# Substitutions in a minibinder against a VapC45 PIN-like domain

The target was the VapC45 PIN like domain-containing protein.

Target sequence: MIIGFDYWQVLSHYPDEISTLEAALFQDHETHFISAVGNSRRGSVTAEVLKIIPEFDPENVHEVVFKHARESPELKLAKCKELGITMFFDDRTDVVDLLNQNGVLAFRVPRKKRGQSDIDAERK

Starting binder sequence: MSKAIELKNKVVEEAKSLGEGDAVAKGLIILIDIAENYETDDEEYLLDYLKDLYDKVKKYKEEKKKQ

Backbone model:
Amino acid sequence: MIIGFDYWQVLSHYPDEISTLEAALFQDHETHFISAVGNSRRGSVTAEVLKIIPEFDPENVHEVVFKHARESPELKLAKCKELGITMFFDDRTDVVDLLNQNGVLAFRVPRKKRGQSDIDAERK
Amino acid sequence: MSKAIELKNKVVEEAKSLGEGDAVAKGLIILIDIAENYETDDEEYLLDYLKDLYDKVKKYKEEKKKQ
């Protein structure tokens, strides 16, 4: 199976839990990170993933560049199809719904308590 | 709380039925752990979240049986 994870609000907010899951899946499966990034933040997600999971293959971290944040769900879907990803983890309901409508079993990662939305707005 | 515990147990039972090595099963267990440790104290939100997991694992099990 080929499995994908978002970075923002997924690995970034649950580094212990998501890194544990990734390691367990990597034993028998292919794992990737996919993050939508603005043009000015290219390269930053790969560095952050490696800080949490130093042994992770940086070629399996995929930054999809958006001009407008609303493009993020479709860009993530397109990358999932390119890589053959059939399971994905994301905190955004719009991403999860779009992926599930297109043959990717997507699970929503819970958001943290009130106040988390301000951080999410800055990155989405 | 007891309703959320009951629904969580149903999701865990469905995940266990997939087999310990199943990727979806592993994902569900971690998501439940995240939800219990980092969710709001809003039981309705937690119930809605667990119901979504439950519906997805049941659908996945049905699709897996057809293969």
């Amino acid at each position: 199976m080929i499995i994908g994870f978002d970075y923002w609000q997924v690995l970034s907010h649950y580094p212990d839990e998501i890194s544990t899951l990734e390691a367990a899946l990597f034993q028998d499966h292919e794992t990737h990170f996919i993050s939508a990034v603005g043009n000015s933040r290219r390269g930053s997600v790969t560095a952050e993933v490696l800080k949490i999971i130093p042994e992770f293959d940086p070629e399996n971290v995929h930054e999809v560049v958006f001009k407008h944040a609303r493009e993020s769900p479709e860009l993530k879907l397109a990358k999932c199809k390119e890589l053959g990803i059939t399971m994905f983890f994301d905190d955004r309901t719009d991403v999860v719904d779009l992926l599930n409508q297109n043959g990717v079993l997507a699970f929503r990662v819970p958001r943290k308590k009130r106040g988390q939305s301000d951080i999410d707005a800055e990155r989405k | 709380m007891s309703k959320a515990i009951e629904l969580k147990n149903k999701v865990v039972e469905e995940a266990k039925s997939l087999g310990e090595g199943d990727a979806v099963a592993k994902g569900l267990i971690i998501l439940i752990d995240i939800a219990e440790n980092y969710e709001t104290d809003d039981e309705e939100y937690l119930l809605d979240y667990l119901k979504d997991l439950y519906d997805k694992v049941k659908k996945y099990k049905e699709e897996k049986k057809k293969q």

Every structure and effect described here was computed from a structural model, and although plausible, none has been checked by experiment.

## The first half of helix 2

The first variant, Leu28Val in the binder's second helix, was predicted to bind about as tightly as the starting design. Leucine rested against Phe107 on a target strand, and the shorter valine still reached that ring. Either hydrophobic side chain apparently served, and the starting design remained the incumbent.

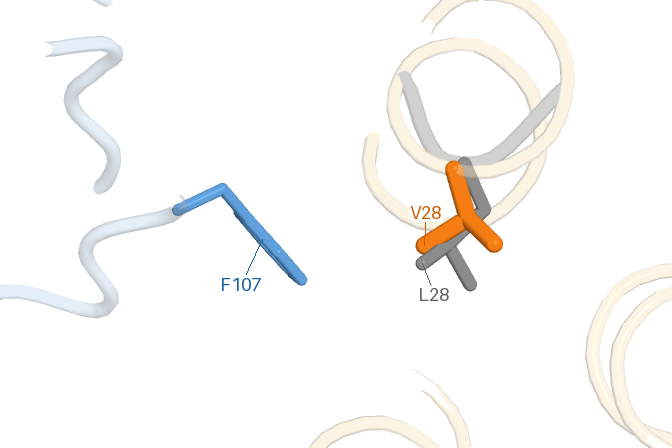
Leu28Val beside the target's Phe107, with the old side chain in gray, the new one in orange and target residues in blue. These views use one predicted model apiece and draw its polar contacts as dashes; a bond that most other predictions lack is treated as absent in the text.

Ala23Leu, near the start of the same helix, was predicted to bind far more weakly. Alanine had touched the target's His29, while leucine also reached Met1, Leu25 and Met87. The binder's Tyr45 gained a hydrogen bond to the target's Arg111 backbone, but its Lys26 lost both a hydrogen bond to the Ala24 backbone and contact with Leu25, and its Lys56 no longer lay against Phe107. The bulkier side chain may have wedged the surfaces apart. Alanine stayed.

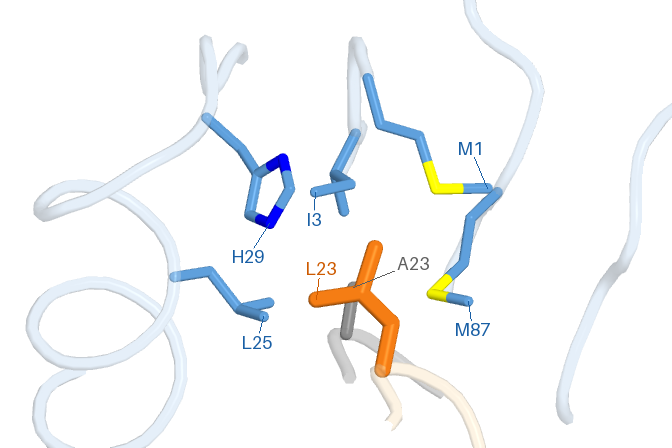
Ala23Leu among the target's Met1, Ile3, Leu25, His29 and Met87.

A variant combining Ala23Pro, Ile30Met and Tyr38Gln, spread along helix 2, was predicted to bind more tightly. Proline, compact and often comfortable in a helix's first turn, kept the contact with the target's His29 and added Met1. The flexible methionine retained isoleucine's partners, Glu17 and Leu21, and extended to the hydrophobic Ile18 and Phe89. Glutamine gave up tyrosine's contact with the target's Lys112, instead hydrogen-bonding to Tyr14 and touching Pro110.

The binder's Lys26 lost its hydrogen bond to the target's Ala24 here too, so that bond was evidently dispensable. No single substitution could be credited, and all three went into the new incumbent.

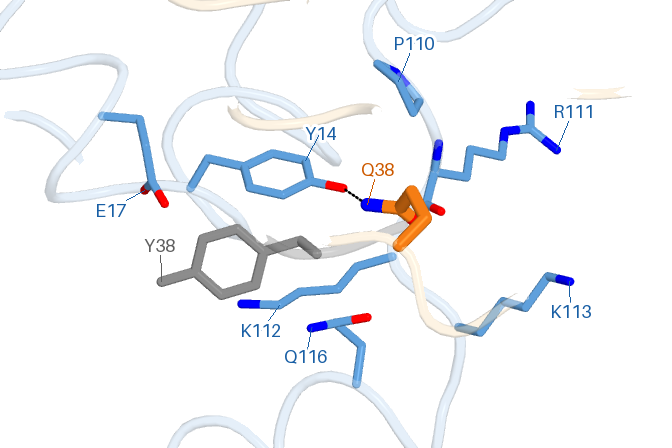
Tyr38Gln with the target's Tyr14, Glu17 and Pro110 to Lys113.

## The far end of helix 2 and helix 3

Lys26Asn and Gln38His in helix 2, together with Tyr60Phe in helix 3, gave a variant predicted to bind much more weakly. Asparagine only grazed the target's Leu25, where lysine's long stem had rested. Histidine traded glutamine's contacts with Tyr14 and Pro110 for backbone hydrogen bonds and packing at the target's Arg111 and Lys112. Phenylalanine met Leu105 just as tyrosine had. These exchanges did not clearly account for so large a drop, and none was kept.

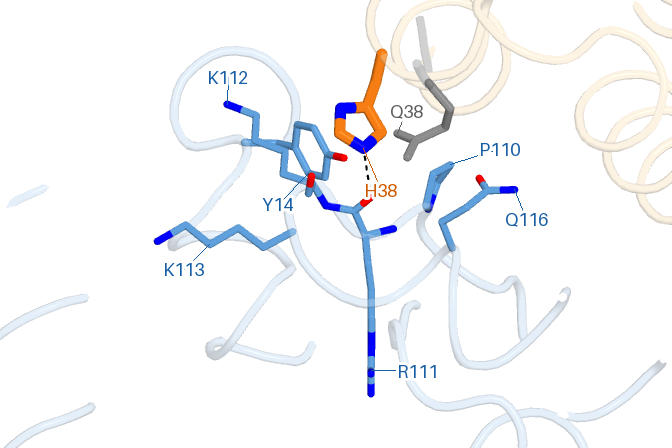
Gln38His near the target's Tyr14, Pro110, Arg111 and Lys112.

With Lys51Gln in helix 3, predicted binding was essentially unchanged. Neither side chain made lasting contact with the target, which probably explained why removing the charge mattered so little. The incumbent kept its lysine.

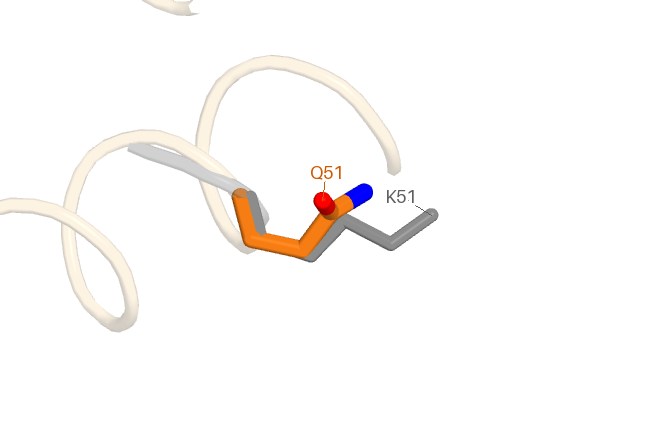
Lys51Gln, with no target residue near enough to be drawn.

The next variant carried Leu28Lys and Gln38Glu in helix 2 and Lys56Tyr in helix 3, and was predicted to bind far more weakly. The model could not place it reliably on the target, so only the old contacts offered clues. The binder's Leu28 and Lys56 had both leaned on the target's Phe107, with Lys56 also hydrogen-bonding to the Ala106 backbone, while Gln38 had bonded to Tyr14. A charge at position 28 or a bulky ring at 56 could have upset the packing around Phe107, though neither was tested alone. The incumbent stood.

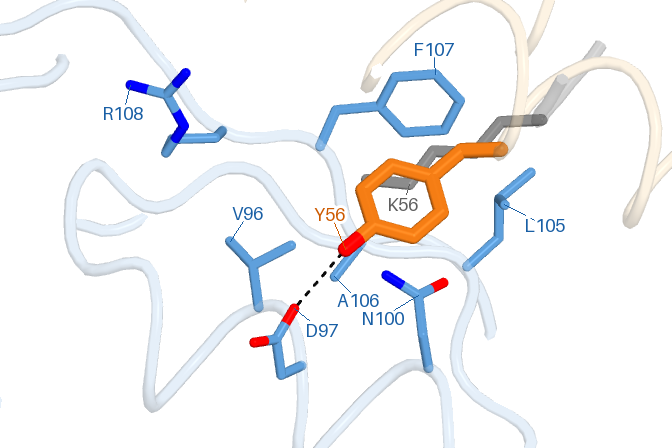
Lys56Tyr beside the target's Asn100, Leu105, Ala106, Phe107 and Arg108.

## Along helix 2 and its flanking loops

Met30Asp, in the middle of helix 2, was predicted to bind more weakly. Methionine had nestled among the target's Glu17, Ile18, Leu21 and Phe89, whereas aspartate held on to none of them. The binder also moved: its Pro23 left Met1 and His29 for Ala24 and Leu25, its Val24 lost Leu105, and its Leu31 picked up Pro110. A short, negative side chain was probably ill suited to a greasy patch edged by a glutamate, and methionine was retained.

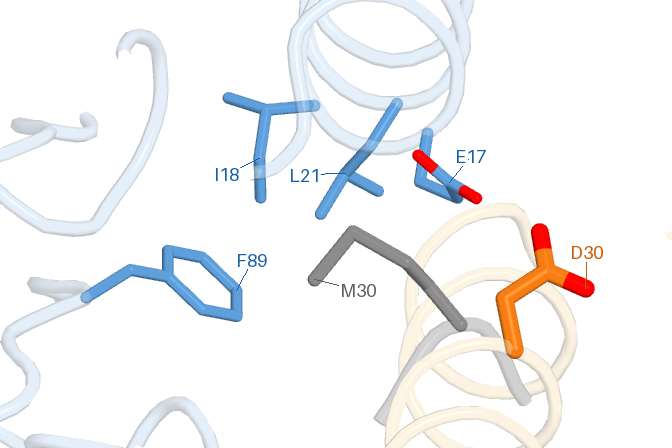
Met30Asp facing the target's Glu17, Ile18, Leu21 and Phe89.

Ala35Leu, further along the helix, was predicted to bind more tightly and became the incumbent. Like alanine, leucine merely brushed the target's Pro110. The binder's Gln38 exchanged its contact with Pro110 for a hydrogen bond to the Arg111 backbone, while its Tyr45 lost a hydrogen bond to Arg108. Leucine may have subtly adjusted the binder's own packing, but the contacts gave no clear reason for the gain.

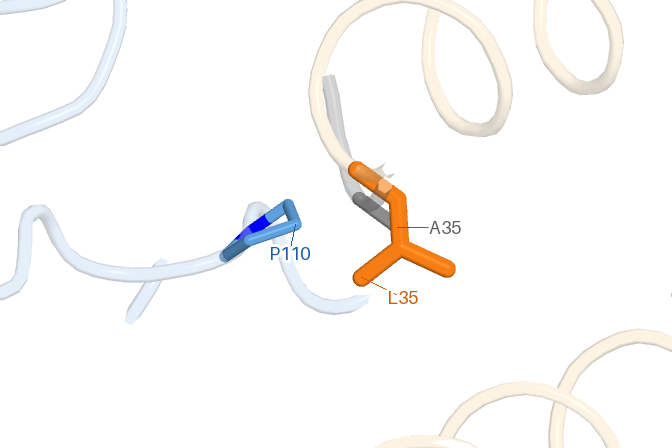
Ala35Leu next to the target's Pro110.

Combining Gly21Gln, in the loop before helix 2, with Pro23Ile and Gly27Leu in the helix produced a variant predicted to bind far more weakly. No dependable binding arrangement emerged. In the incumbent, Gly21 had skimmed the target's His29, Pro23 had met Met1 and His29, and Gly27 had lain near Leu21 and Phe89. All three substitutions added bulk where the helix approached the target closely, so crowding was a likely cause, echoing Ala23Leu. They were discarded.

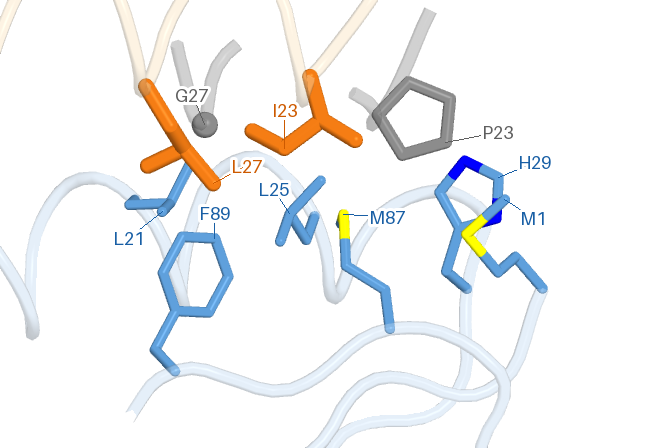
Pro23Ile and Gly27Leu overlaid on the incumbent's pose, with the target's Met1, Leu21, Leu25, His29, Met87 and Phe89.

Thr40Ile, in the loop after helix 2, left predicted binding about where it was. Threonine had made glancing contact with the target's Lys113, and isoleucine did the same with Arg114, a charged fringe with little to offer a hydrophobic group. The binder's Gln38 lost its hydrogen bond to the Arg111 backbone, suggesting that this bond contributed little. Threonine stayed.

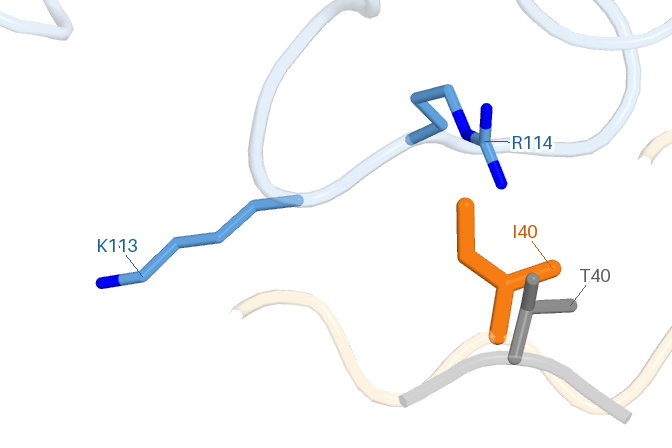
Thr40Ile near the target's Lys113 and Arg114.

Leu31Pro, at the center of helix 2, was predicted to bind much more weakly. Leucine had fitted against the target's Phe89, Phe107 and Val109, but proline reached only Pro110, and the binder's Val24 came away from Met87 and Phe107. Proline lacks the backbone NH needed in mid-helix, so it probably distorted the helix as well as removing a hydrophobic anchor. Leucine was kept.

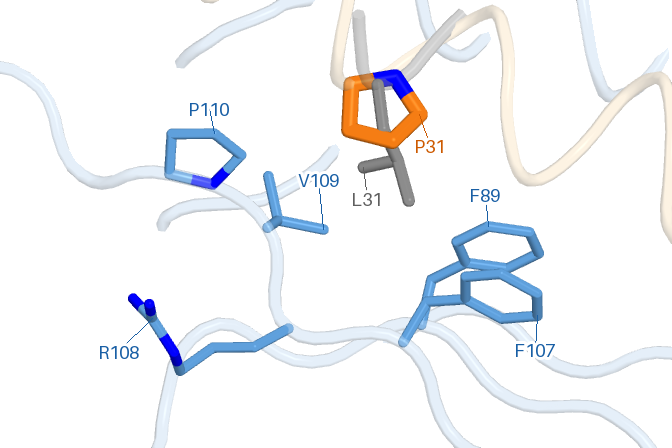
Leu31Pro with the target's Phe89 and Phe107 to Pro110.

## The side facing the target's Tyr14 to Leu25

Lys26Ala and Gln38Ser in helix 2, plus Asp42Asn in the following loop, were together predicted to bind about as tightly as the incumbent, which stayed in place. Alanine kept only a faint touch on the target's Leu21 and Leu25, and serine lost glutamine's hydrogen bonds to Tyr14 and Arg111. Position 42 did not engage the target in either form. The contacts of the binder's Lys26 and Gln38 therefore looked optional, and their loss alone was unlikely to explain the earlier drop with Lys26Asn, Gln38His and Tyr60Phe.

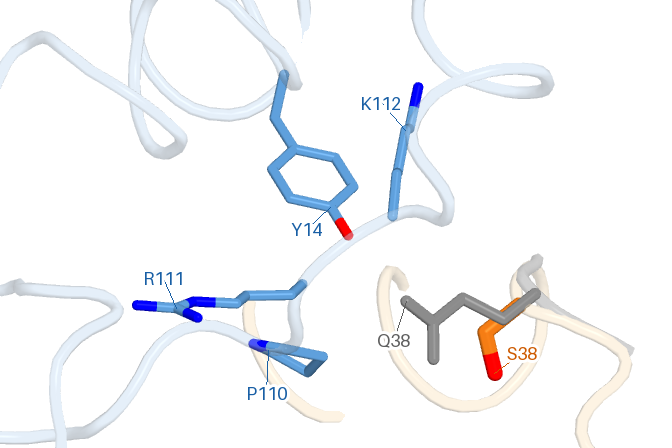
Gln38Ser near the target's Tyr14, Pro110, Arg111 and Lys112.

For Lys26Arg, Leu28Lys and Met30Gln, all in helix 2, the prediction was far weaker binding. The model found no trustworthy placement for this variant. The original side chains had covered the target's Leu25, its Phe107 and the patch around Ile18, respectively. Leu28Lys had now appeared in two variants that could not be placed, making a charge beside Phe107 a suspect, although the accompanying substitutions left that unproven. None was carried forward.

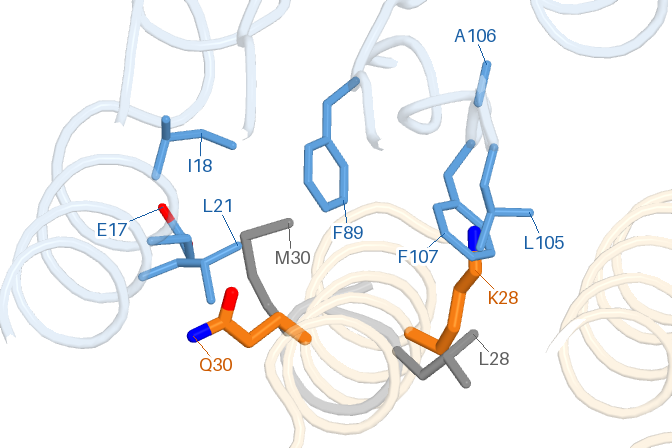
Met30Gln and Leu28Lys overlaid on the incumbent's pose, with the target's Glu17, Ile18, Leu21, Phe89 and Phe107.

A variant with Met30Lys and Asn37Lys in helix 2 and Thr40Asn in the loop beyond was predicted to bind about as well as the incumbent and did not replace it. Lys30 still lay along the target's Glu17 and Leu21 but lost Ile18 and Phe89. Lys37 turned asparagine's slight contact with Glu17 into a salt bridge, while Asn40 stayed at the margin near Lys113. The binder's Lys56 lost contact with Leu105. The salt bridge may have offset the lost packing, and lysine's long stem and positive charge probably suited position 30 better than aspartate had.

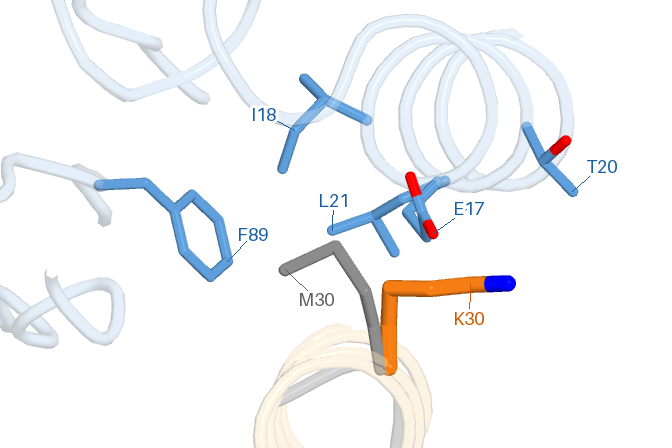
Met30Lys among the target's Glu17, Ile18, Thr20, Leu21 and Phe89.

## The target's strands and the loop around Pro110

Val24Ile, early in helix 2, was predicted to bind more weakly. Valine had sat against the target's Met87, Leu105 and Phe107. Isoleucine kept the first two but swapped Phe107 for Met1, suggesting that even one extra carbon spoiled a snug fit. Valine remained.

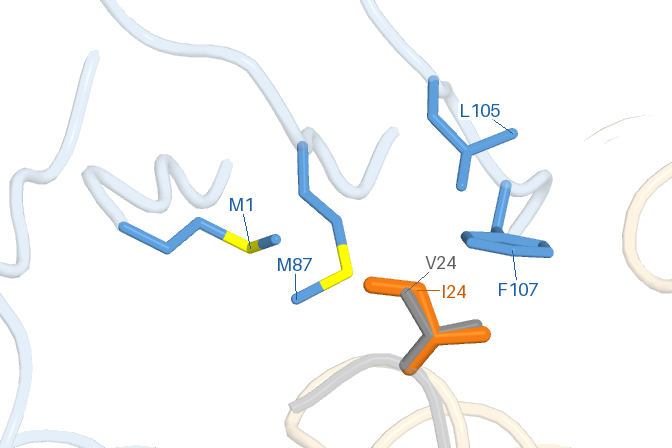
Val24Ile with the target's Met1, Met87, Leu105 and Phe107.

Ile34Tyr and Gln38Tyr in helix 2, with Tyr45Gln in helix 3, were predicted to bind far more weakly, and the model settled on no reliable complex. The binder's Ile34 had fitted among the target's Tyr14, Glu17 and Pro110, Gln38 had bonded to Tyr14 and Arg111, and Tyr45 had only skirted Pro110 and Arg111. Since the starting design had accommodated tyrosine at 38, a large ring at 34, alone or beside that tyrosine, was a plausible source of crowding. The incumbent was unchanged.

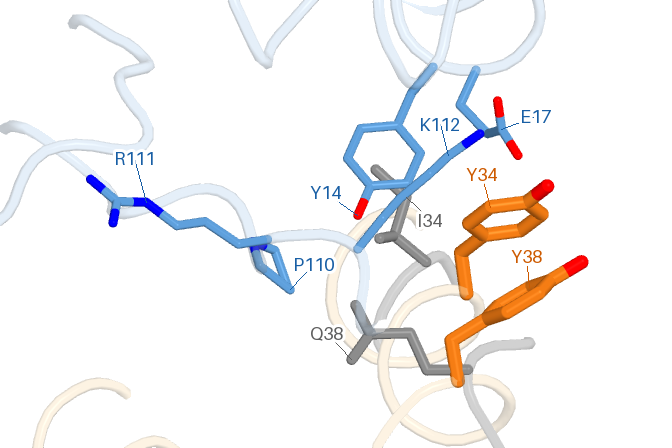
Gln38Tyr and Ile34Tyr overlaid on the incumbent's pose, with the target's Tyr14, Glu17 and Pro110 to Lys112.

Gln38Asn in helix 2, joined by Tyr49Glu and Tyr60Glu in helix 3, was predicted to bind much more weakly and was not adopted. Asparagine kept the hydrogen bond to the target's Tyr14 but not the one to Arg111. Glu49 formed a salt bridge with Arg108, at the expense of tyrosine's hydrogen bond to that residue's backbone and its packing against Arg108 and Pro110. Glu60 scarcely reached Leu105, which Tyr60 had covered. The binder's Val24 and Leu53 both lost Phe107, and Val24 also lost Met87. Replacing two aromatic rings with charges probably loosened the hydrophobic interface by more than a salt bridge could repay.

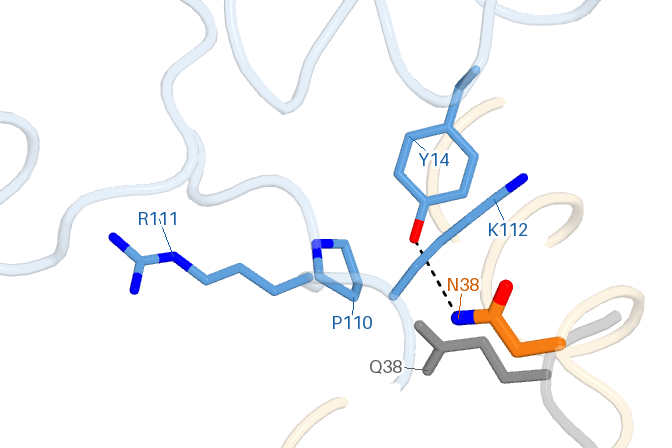
Gln38Asn near the target's Tyr14, Pro110, Arg111 and Lys112.

## The interface as a whole

The best design overall carried Ala23Pro, Ile30Met, Ala35Leu and Tyr38Gln. It was predicted to bind more tightly than the starting design, with a confidently modelled interface.

Final binder sequence: MSKAIELKNKVVEEAKSLGEGDPVAKGLIMLIDILENQETDDEEYLLDYLKDLYDKVKKYKEEKKKQ

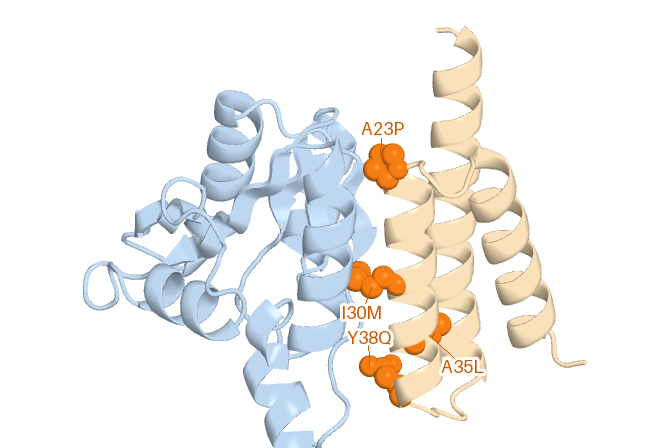
The final complex, with the target in pale blue, the binder in pale orange and side chains that differ from the start as orange spheres.

The predictions favored closely fitted hydrophobic cover for the target's strands, centered on Phe107. On the binder's helix 2, that meant valine at 24, leucine or valine at 28 and leucine at 31. Methionine at 30 reached the target's Ile18, Leu21 and Phe89, and isoleucine at 34 fitted between Tyr14 and Pro110. Position 23 suited a compact alanine or proline, and leucine was preferred to alanine at 35 for unclear reasons.

On helix 3, the favored designs kept Leu53 and Lys56 against the target's Phe107, Tyr49 along Arg108 and Pro110, and Tyr60 over Leu105. Tyr49 and Lys56 also hydrogen-bonded to the target's backbone. Binder positions 26, 38, 40, 42 and 51 each accepted at least one substitution with little predicted effect.

Single substitutions argued against leucine at 23, isoleucine at 24, aspartate at 30 and proline at 31. Combined variants cautioned, less conclusively, against bulk at 21, 27 and 34, lysine at 28, and glutamate in place of the tyrosines at 49 and 60. Overall, the model favored preserving the hydrophobic fit over adding hydrogen bonds or salt bridges at its edge.